# A helical minibinder against a Micrococcales esterase

The starting design is a 66-residue minibinder that lays its second and third helices against a mostly helical patch of its target, an esterase from Micrococcales.

Target sequence: MARVRMTVEGTAVGDIALVVASPTGTRRGDPLPLLLANDGPEYSRRVGLVRFLDSLAGAGRMPPCRVALLVPDDRDARYSANADYATAVVDDVLPAVIGRYELSGRPLFVGASLGALSALQSEWLRPGTFSGLLLQSGSFFRPRLDGEESYEHWQRITAFVSSVRRARKPRGDAVVAMTCGADEGNLANNRLMAQTLTRLGQTLDLTVVPGGHDWPQWRAAVCRVLPALVDRTIEPNHRWRSSFATGADATATDRPRFARIDRIGPGAVPSGRAPATQHEAGDAR

Starting design: SLEELREILEKTNNPFLWFILEILMDGGDDDEEEIIRESIPPLEADARSDDPLVREVARRILEAIR

The predicted pose of the binder on its target:
């Protein structure tokens, strides 16, 4: 896949950097599905997400998709139910991407741990933005029931989760795929969130898989569930072989932020690779 | 052969085993070599799957990694 670095400058949280990976042999004007990923460097390096999608598309097992790999900066502060970050992804990052690339429909959003919490918050605060969410081992912490308040932004996380659990109306129509390791302390929180979103009318599957709160488990789980989620949420492009949708939905880019665009070599995020650590929610209670 | 395992996977819905097999057949960089090593635990879980095709493919992939 060809990769382009973008920096969306001057959002409410400052600059948001990302890498957009485009399928081999595609042009920016081709209308394609878009996947956003929080922890983009980890999903690229530790999961192999870009190559996984390119391999399946090349084998005809998935439609070709673009991937926007969001580069964390001050990760815990941004991903811990920070409404300014969650809305900036929708209000600022998506318009910058749409200003450069044609989308065939609404994007999907993928995240793990705090990144899953933040992805849910983006759809919650801007309902109808995403056609699907893939939420791996989400940090859906409950006040006074999880026993550990080691997170700096514990109150923000638990207030957001409580607001979702107390809601009485659906917030959008995203199809939700959830995964969680069977050995995670956070499994009960993920089961409760799945029950909550199902009660609110979301189409949702929760897949519990062997393993703990780590990238090897998230790799195995995302590879197993993402193709089915794409198939269910990204409109089959009957025309990627014969005829394409035009740019009929291009009006979604009416408020772009200033964005700097840099080309980069294959396979790398210019600011180096994020370490494979996750001690922030380590036990995922 | 690894090609035979690919054909077996066409009959199962396990994109994870498909991906691991793709890396083994086509080779990979240092990051993808680490993906293979880190995938041993989920491969071992698939080697105990209730699906006999998944079990067989996972076992043969684990043997190829050694």
């Amino acid at each position: 896949m060809a990769r382009v670095r973008m920096t969306v400058e001057g959002t409410a949280v400052g600059d948001i950097a990302l890498v957009v990976a485009s399928p081999t042999g595609t042009r920016r004007g081709d209308p394609l599905p878009l996947l956003l990923a929080n922890d983009g460097p980890e999903y690229s390096r530790r999961v192999g997400l870009v190559r996984f999608l390119d391999s399946l598309a090349g084998a005809g097992r998935m439609p070709p998709c673009r991937v926007a790999l969001l580069v964390p900066d001050d990760r815990d502060a941004r991903y811990s139910a920070n409404a300014d970050y969650a809305t900036a992804v929708v209000d600022d990052v998506l318009p910058a991407v749409i200003g450069r690339y044609e989308l065939s429909g609404r994007p999907l959003f993928v995240g793990a741990s705090l990144g899953a919490l933040s992805a849910l918050q983006s759809e919650w605060l801007r309902p109808g933005t995403f056609s699907g969410l893939l939420l791996q081992s989400g940090s859906f912490f409950r006040p006074r029931l999880d026993g550990e308040e080691s997170y700096e932004h514990w109150q923000r996380i638990t207030a957001f989760v409580s607001s979702v659990r107390r809601a009485r109306k659906p917030r959008g129509d995203a199809v939700v795929a959830m995964t969680c390791g069977a050995d995670e302390g956070n499994l009960a929180n993920n089961r409760l969130m799945a029950q909550t979103l199902t009660r609110l009318g979301q189409t949702l599957d929760l897949t519990v898989v062997p393993g703990g709160h780590d990238w090897p488990q998230w790799r195995a789980a995302v590879c197993r569930v993402l193709p089915a989620l794409v198939d269910r949420t990204i409109e089959p492009n009957h025309r990627w072989r014969s005829s394409f949708a035009t740019g009929a939905d291009a009006t979604a880019t009416d408020r772009p932020r200033f964005a700097r665009i840099d080309r980069i070599g294959p396979g790398a995020v210019p600011s180096g690779r994020a370490p494979a650590t996750q001690h922030e929610a380590g036990d995922a209670r | 052969s690894l090609e035979e395992l690919r054909e077996i996977l066409e009959k199962t819905n396990n994109p994870f085993l498909w991906f691991i097999l793709e890396i083994l057949m086509d080779g990979g960089d240092d990051d993808e070599e680490e993906i293979i090593r880190e995938s041993i635990p989920p491969l071992e879980a698939d080697a105990r799957s209730d699906d006999p095709l998944v079990r067989e493919v996972a076992r043969r992939i684990l043997e190829a990694i050694r």

Every structure and outcome described here is a computed prediction, and none comes from a binding experiment.

Helix 2 of the binder supplies the hydrophobic center of the interface. Its Pro15, Phe16, Trp18 and Phe19 cover a target surface that includes Phe52, Leu56, Ala220, Cys223 and Pro227. Helix 3 is more polar, and its acidic residues Asp31, Glu32, Glu38 and Asp46 form salt bridges with target arginines. Each mutant is built from the best design so far, called the incumbent, and is compared with it.

## Pro15 and the acidic residues in and near helix 3

The mutant P15I/D31K alters both of these helices. In the incumbent, binder Pro15 rests against target Phe52 and Pro227, while binder Asp31 forms a salt bridge with target Arg45. The modelled interface deteriorates severely, and the binder can no longer be placed on the target with confidence. A lysine facing an arginine would plausibly be repelled, and isoleucine may fit poorly where the compact proline ring sat, but the two effects cannot be separated here.

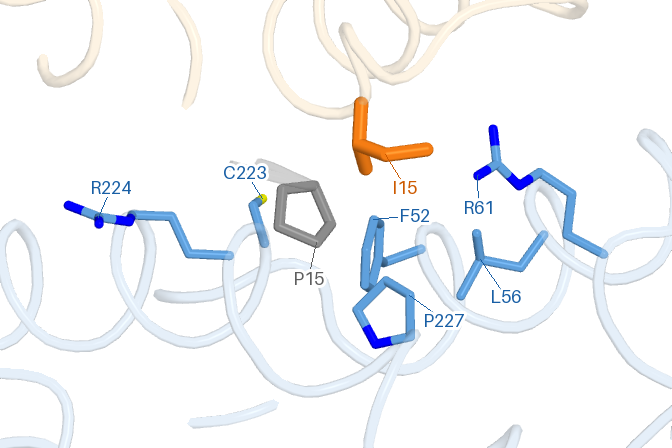
Close-up of P15I near target Phe52, Cys223 and Pro227, with the old side chain in gray, the new one in orange and target residues in blue. The close-ups each come from a single predicted structure, whose polar contacts are dashed; only those that persist from model to model count as bonds in the text.

E32D keeps a negative charge and shortens the side chain by one methylene group. Binder Glu32 lies along target Arg51 and forms a salt bridge with it. Predicted affinity decreases sharply. Asp32 retains the salt bridge but not the packing, and nearby the binder loses the pairing of Asp31 with target Arg45 and the contact of Ile35 with target Arg46. A likely reading is that the shorter acid reaches Arg51 only at some cost to the seating of its neighbors.

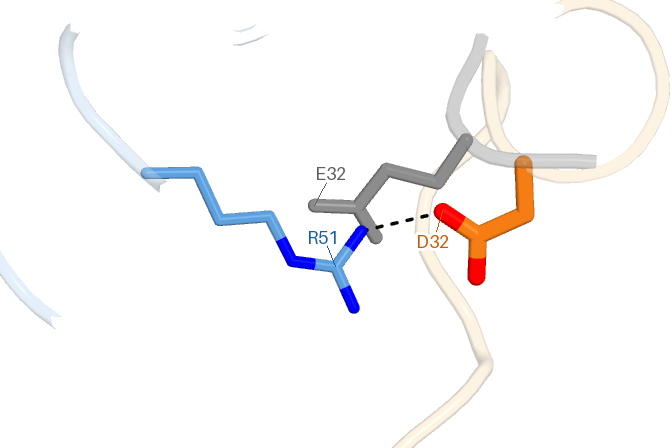
The binder mutation E32D beside target Arg51.

D29E lengthens an acid in the binder loop before helix 3, where Asp29 has no stable contact with the target. This mutant underperforms in silico by a wide margin. Glu29 finds no lasting partner either. Binder Trp18 gains contact with target Ser55 but leaves Arg61, binder Ile35 gains a backbone hydrogen bond with target Arg219, and the salt bridge from binder Asp31 to target Arg45 disappears. The loop may therefore matter indirectly, by influencing how the helices are presented.

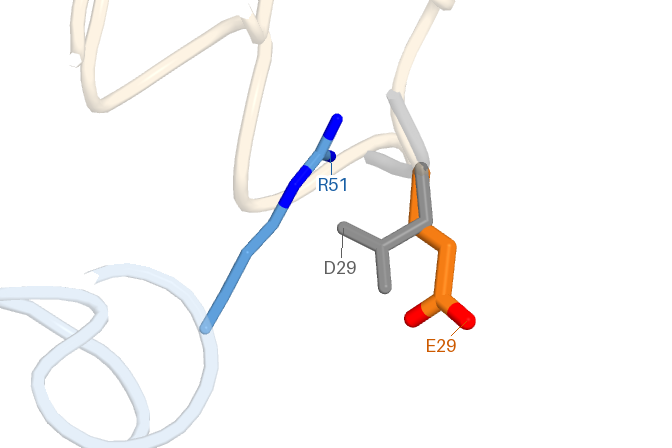
The loop mutation D29E, drawn with target Arg51.

D46Q replaces an acid with a longer, neutral amide further along helix 3, where binder Asp46 pairs with target Arg224. The mutation is predicted to diminish binding greatly. Gln46 makes no persistent contact, and binder Phe16, Pro42 and Ala45 lose touch with target Arg224, Ala220 and Pro210, respectively. The spread of these losses suggests that the salt bridge holds this end of the helix against the target.

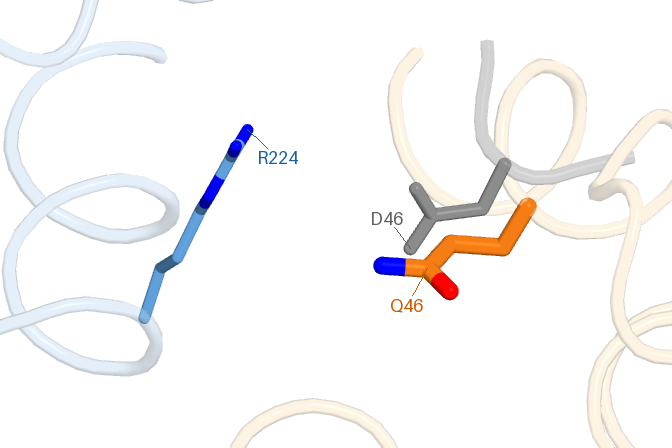
D46Q on the binder, shown with target Arg224.

I8L/E32D combines a swap of isomers in helix 1 with the shorter acid at position 32. Binder Ile8 has no regular target partner, whereas Glu32 has its packing and charge pairing with target Arg51. The modelled interface deteriorates markedly. Leu8 stays out of the interface and Asp32 keeps only the salt bridge, while binder Glu22 loses its hydrogen bond to target Ser55 and binder Ile35 again leaves target Arg46. Since E32D alone causes a large setback, this mutant says little about I8L.

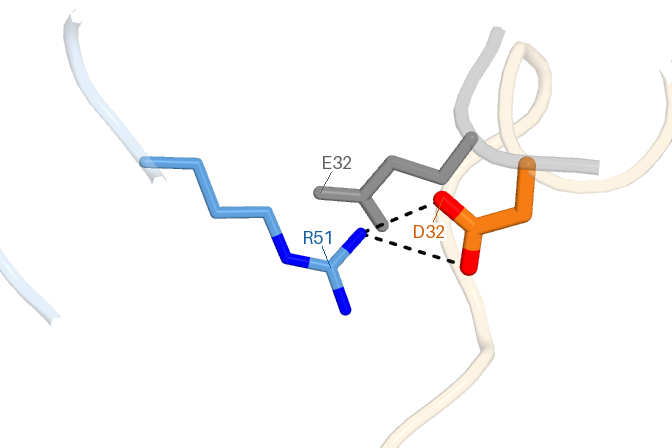
E32D from the mutant I8L/E32D, with target Arg51.

## The middle of helix 2

F19V exchanges an aromatic ring for a small, branched side chain. Binder Phe19 sits among target Gly48, Arg51, Phe52 and Cys223. Predicted affinity decreases steeply, and no reliable bound arrangement emerges. A glycine in a helix leaves a hollow that a ring can fill, and valine is probably too short to do so at Gly48. Valine also tends to be less comfortable in a helix.

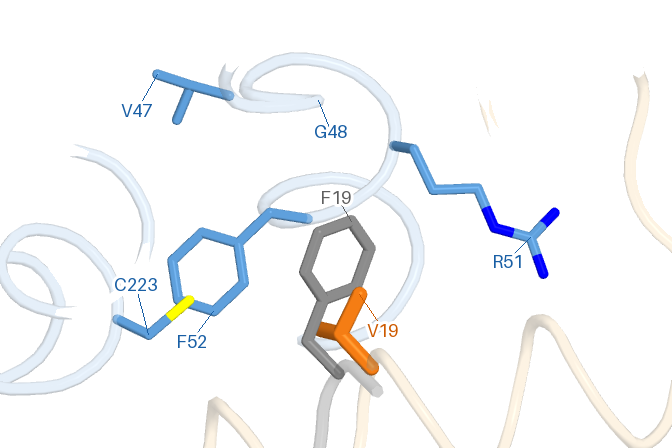
F19V among target Val47, Gly48, Arg51, Phe52 and Cys223.

F19V/E32D shortens two binder side chains that both lean on target Arg51, the ring at 19 and the salt-bridging acid at 32. The pair is predicted to diminish binding drastically, and the binder's position is again too uncertain to assign contacts. Each mutation is costly alone, and there is no sign that either compensates for the other. The starting design remains the incumbent.

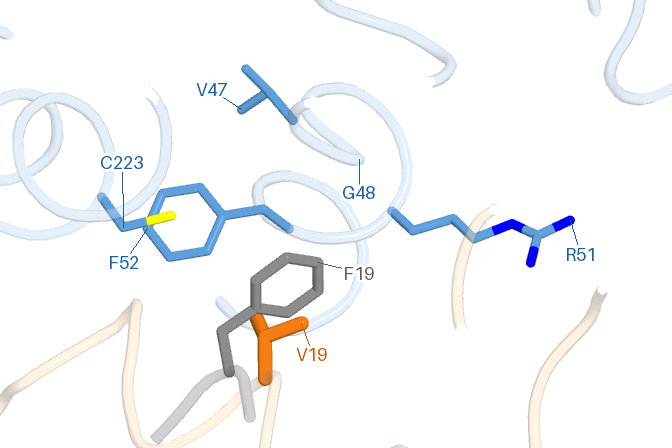
F19V from the mutant F19V/E32D, laid onto the earlier design's pose near target Gly48, Arg51, Phe52 and Cys223.

## The C-terminal parts of helices 2 and 3

A45Y puts a large aromatic side chain on helix 3, where the methyl group of binder Ala45 meets Pro210 in a target loop. The modelled interface improves, and this mutant becomes the incumbent. Tyr45 lies against the same proline. Aromatic rings often stack well on proline, so the likely gain is a broader contact with an existing partner.

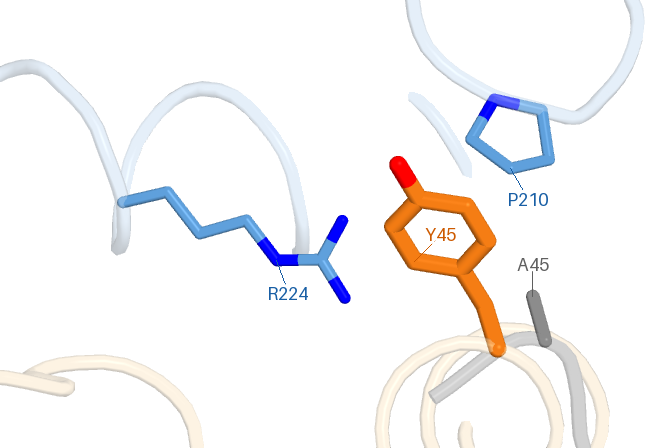
A45Y on the binder, with target Pro210 and Arg224.

D26N/P42Q introduces an amide into each helix. In the incumbent, binder Asp26 only grazes target Arg51, while binder Pro42 touches target Ala220 and has a backbone hydrogen bond with Arg224. The mutant outperforms the incumbent in silico, so both mutations are carried forward with A45Y. Asn26 remains marginal, and Gln42 keeps the Ala220 contact without the bond to Arg224. Binder Ser39 recovers a hydrogen bond to target Arg219 seen in the starting design, although binder Thr12 loses a backbone hydrogen bond with target Arg61 and binder Phe19 leaves target Cys223. Removing a proline may let helix 3 settle more regularly, but neither mutation is tested alone, so the credit belongs to the pair.

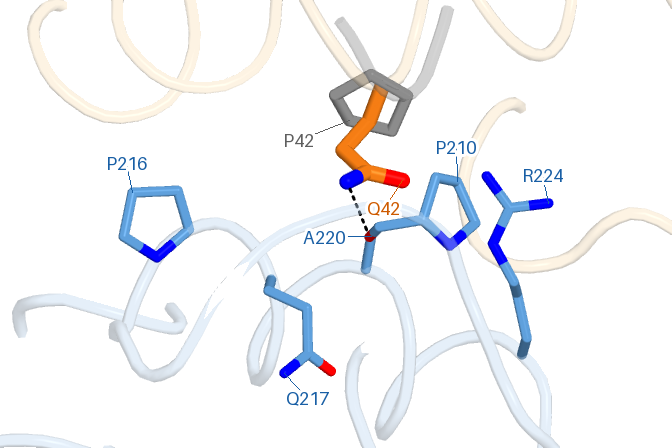
P42Q near target Pro210, Pro216, Gln217, Ala220 and Arg224.

## The edge around target Ser55 and Arg61

E10N removes a charge from helix 1, where binder Glu10 just brushes target Arg61. Predicted affinity is essentially unchanged, and the incumbent stays. Asn10 has the same glancing contact, which suggests that the acid was contributing little.

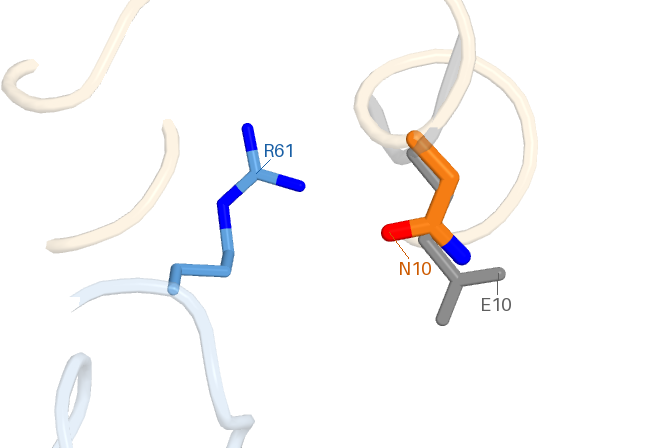
The helix 1 mutation E10N beside target Arg61.

E10K reverses the charge of the same glutamate at the fringe of target Arg61. The mutant performs about as well as the incumbent in silico and is not adopted. Lys10 hardly meets the arginine, and binder Thr12 regains its backbone hydrogen bond with it. Position 10 is probably peripheral enough for a flexible lysine to avoid serious repulsion.

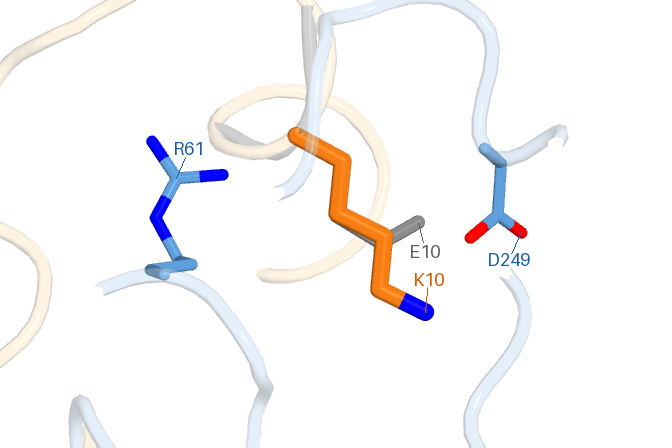
E10K with target Arg61 and Asp249, the old binder laid onto the new pose.

E22Q swaps an acid in helix 2 for an amide of similar size. In the incumbent, binder Glu22 makes a salt bridge and a backbone hydrogen bond with target Arg51, and it both touches and hydrogen-bonds to target Ser55. The mutation is predicted to diminish binding. Gln22 keeps only a faint contact with Arg51, and binder Trp18 trades its hydrogen bond to Ser55 for simple packing. Because the shape changes so little, the charge is probably what holds this side chain in place.

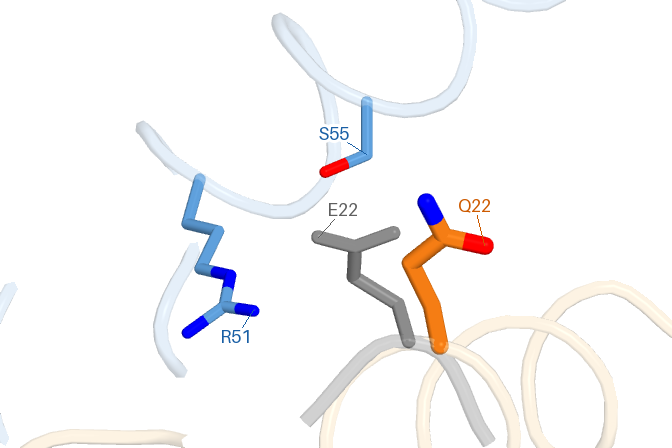
E22Q on the binder, shown with target Arg51 and Ser55.

E10N/W18F joins the neutral replacement for Glu10, which skims target Arg61, to a smaller ring in helix 2. Binder Trp18 hydrogen-bonds to target Ser55 and covers Leu56, Ala59 and Arg61. The modelled interface holds roughly level, leaving the incumbent in place. Phe18 preserves the packing without the hydrogen bond. Target Arg61 now hydrogen-bonds with binder Asn10 and makes a backbone hydrogen bond with binder Leu9, while binder Phe19 and Ile23 reach target Cys223 and Arg51, respectively. These added contacts bring no clear net benefit.

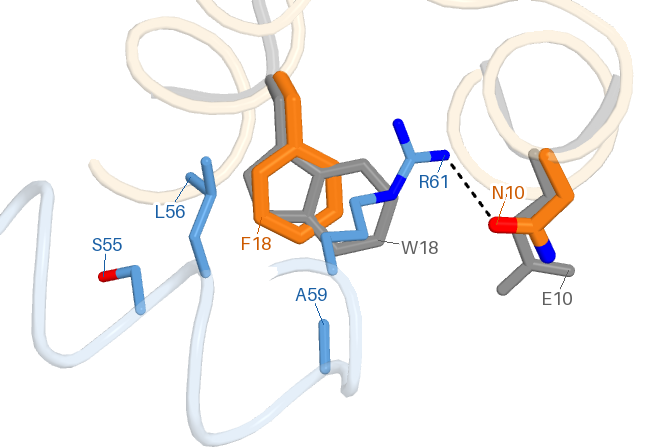
W18F and E10N with target Ser55, Leu56, Ala59 and Arg61.

W18F alone replaces the indole that bonds to target Ser55 and spreads over Leu56, Ala59 and Arg61. There is no appreciable shift in predicted affinity, and Trp18 is retained. Phe18 rests against all of these residues, and the contacts of binder Phe19 with target Cys223 and binder Ile23 with target Arg51 appear again. The indole hydrogen bond seems either to be dispensable or to be offset by the new packing.

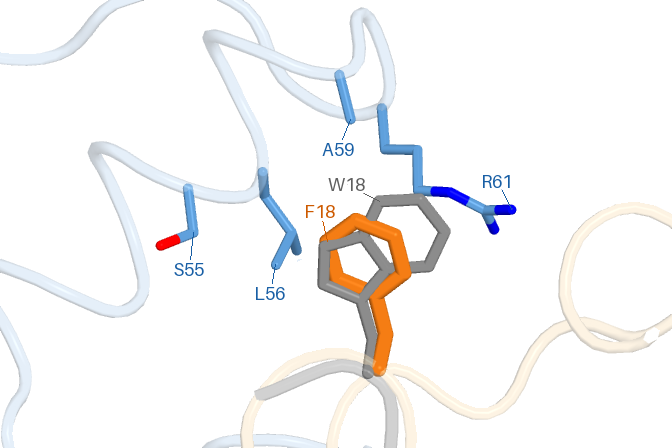
W18F on its own, beside target Ser55, Leu56, Ala59 and Arg61.

## The interface as a whole

The best design overall carries D26N/P42Q/A45Y. It far outperforms the starting design in silico, and its interface is predicted with confidence.

Final design: SLEELREILEKTNNPFLWFILEILMNGGDDDEEEIIRESIPQLEYDARSDDPLVREVARRILEAIR

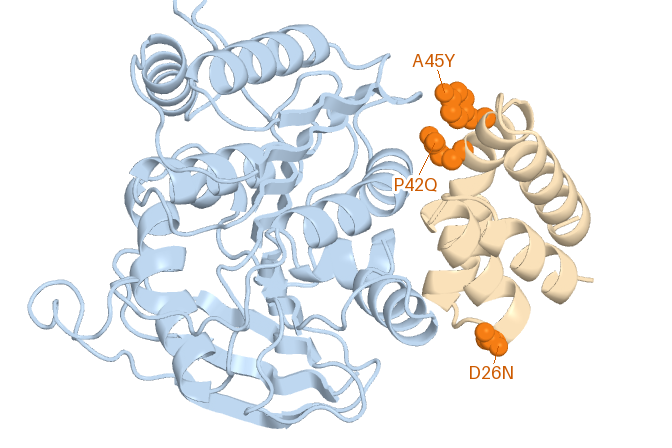
The whole final complex, with the target in pale blue, the binder in pale orange and the side chains that differ from the start as orange spheres.

Against this target, the predictions favor a hydrophobic face on helix 2 bordered by acids that meet the esterase's arginines. At the center they favor a large ring at binder position 19, over target Gly48 and Phe52, while either tryptophan or phenylalanine serves at position 18. Around it they favor glutamate at binder positions 22 and 32 for target Arg51, and aspartate at 46 for target Arg224. Binder Pro15 and Asp31 are best retained, though they are tested only together. Binder Phe16, Ile35, Glu38 and Ser39 also line the interface, but their preferences are untested.

The predicted gains come from tyrosine at binder position 45, against target Pro210, and from Asn26 and Gln42 as a pair. Position 10 tolerates an acidic, neutral or basic side chain. The changes to avoid are shrinking Phe19 to valine, neutralizing Glu22 or Asp46, and altering the length of the acids at 29 and 32. Even a swap that preserves charge can carry a large predicted cost, including in a loop with no lasting hold on the target.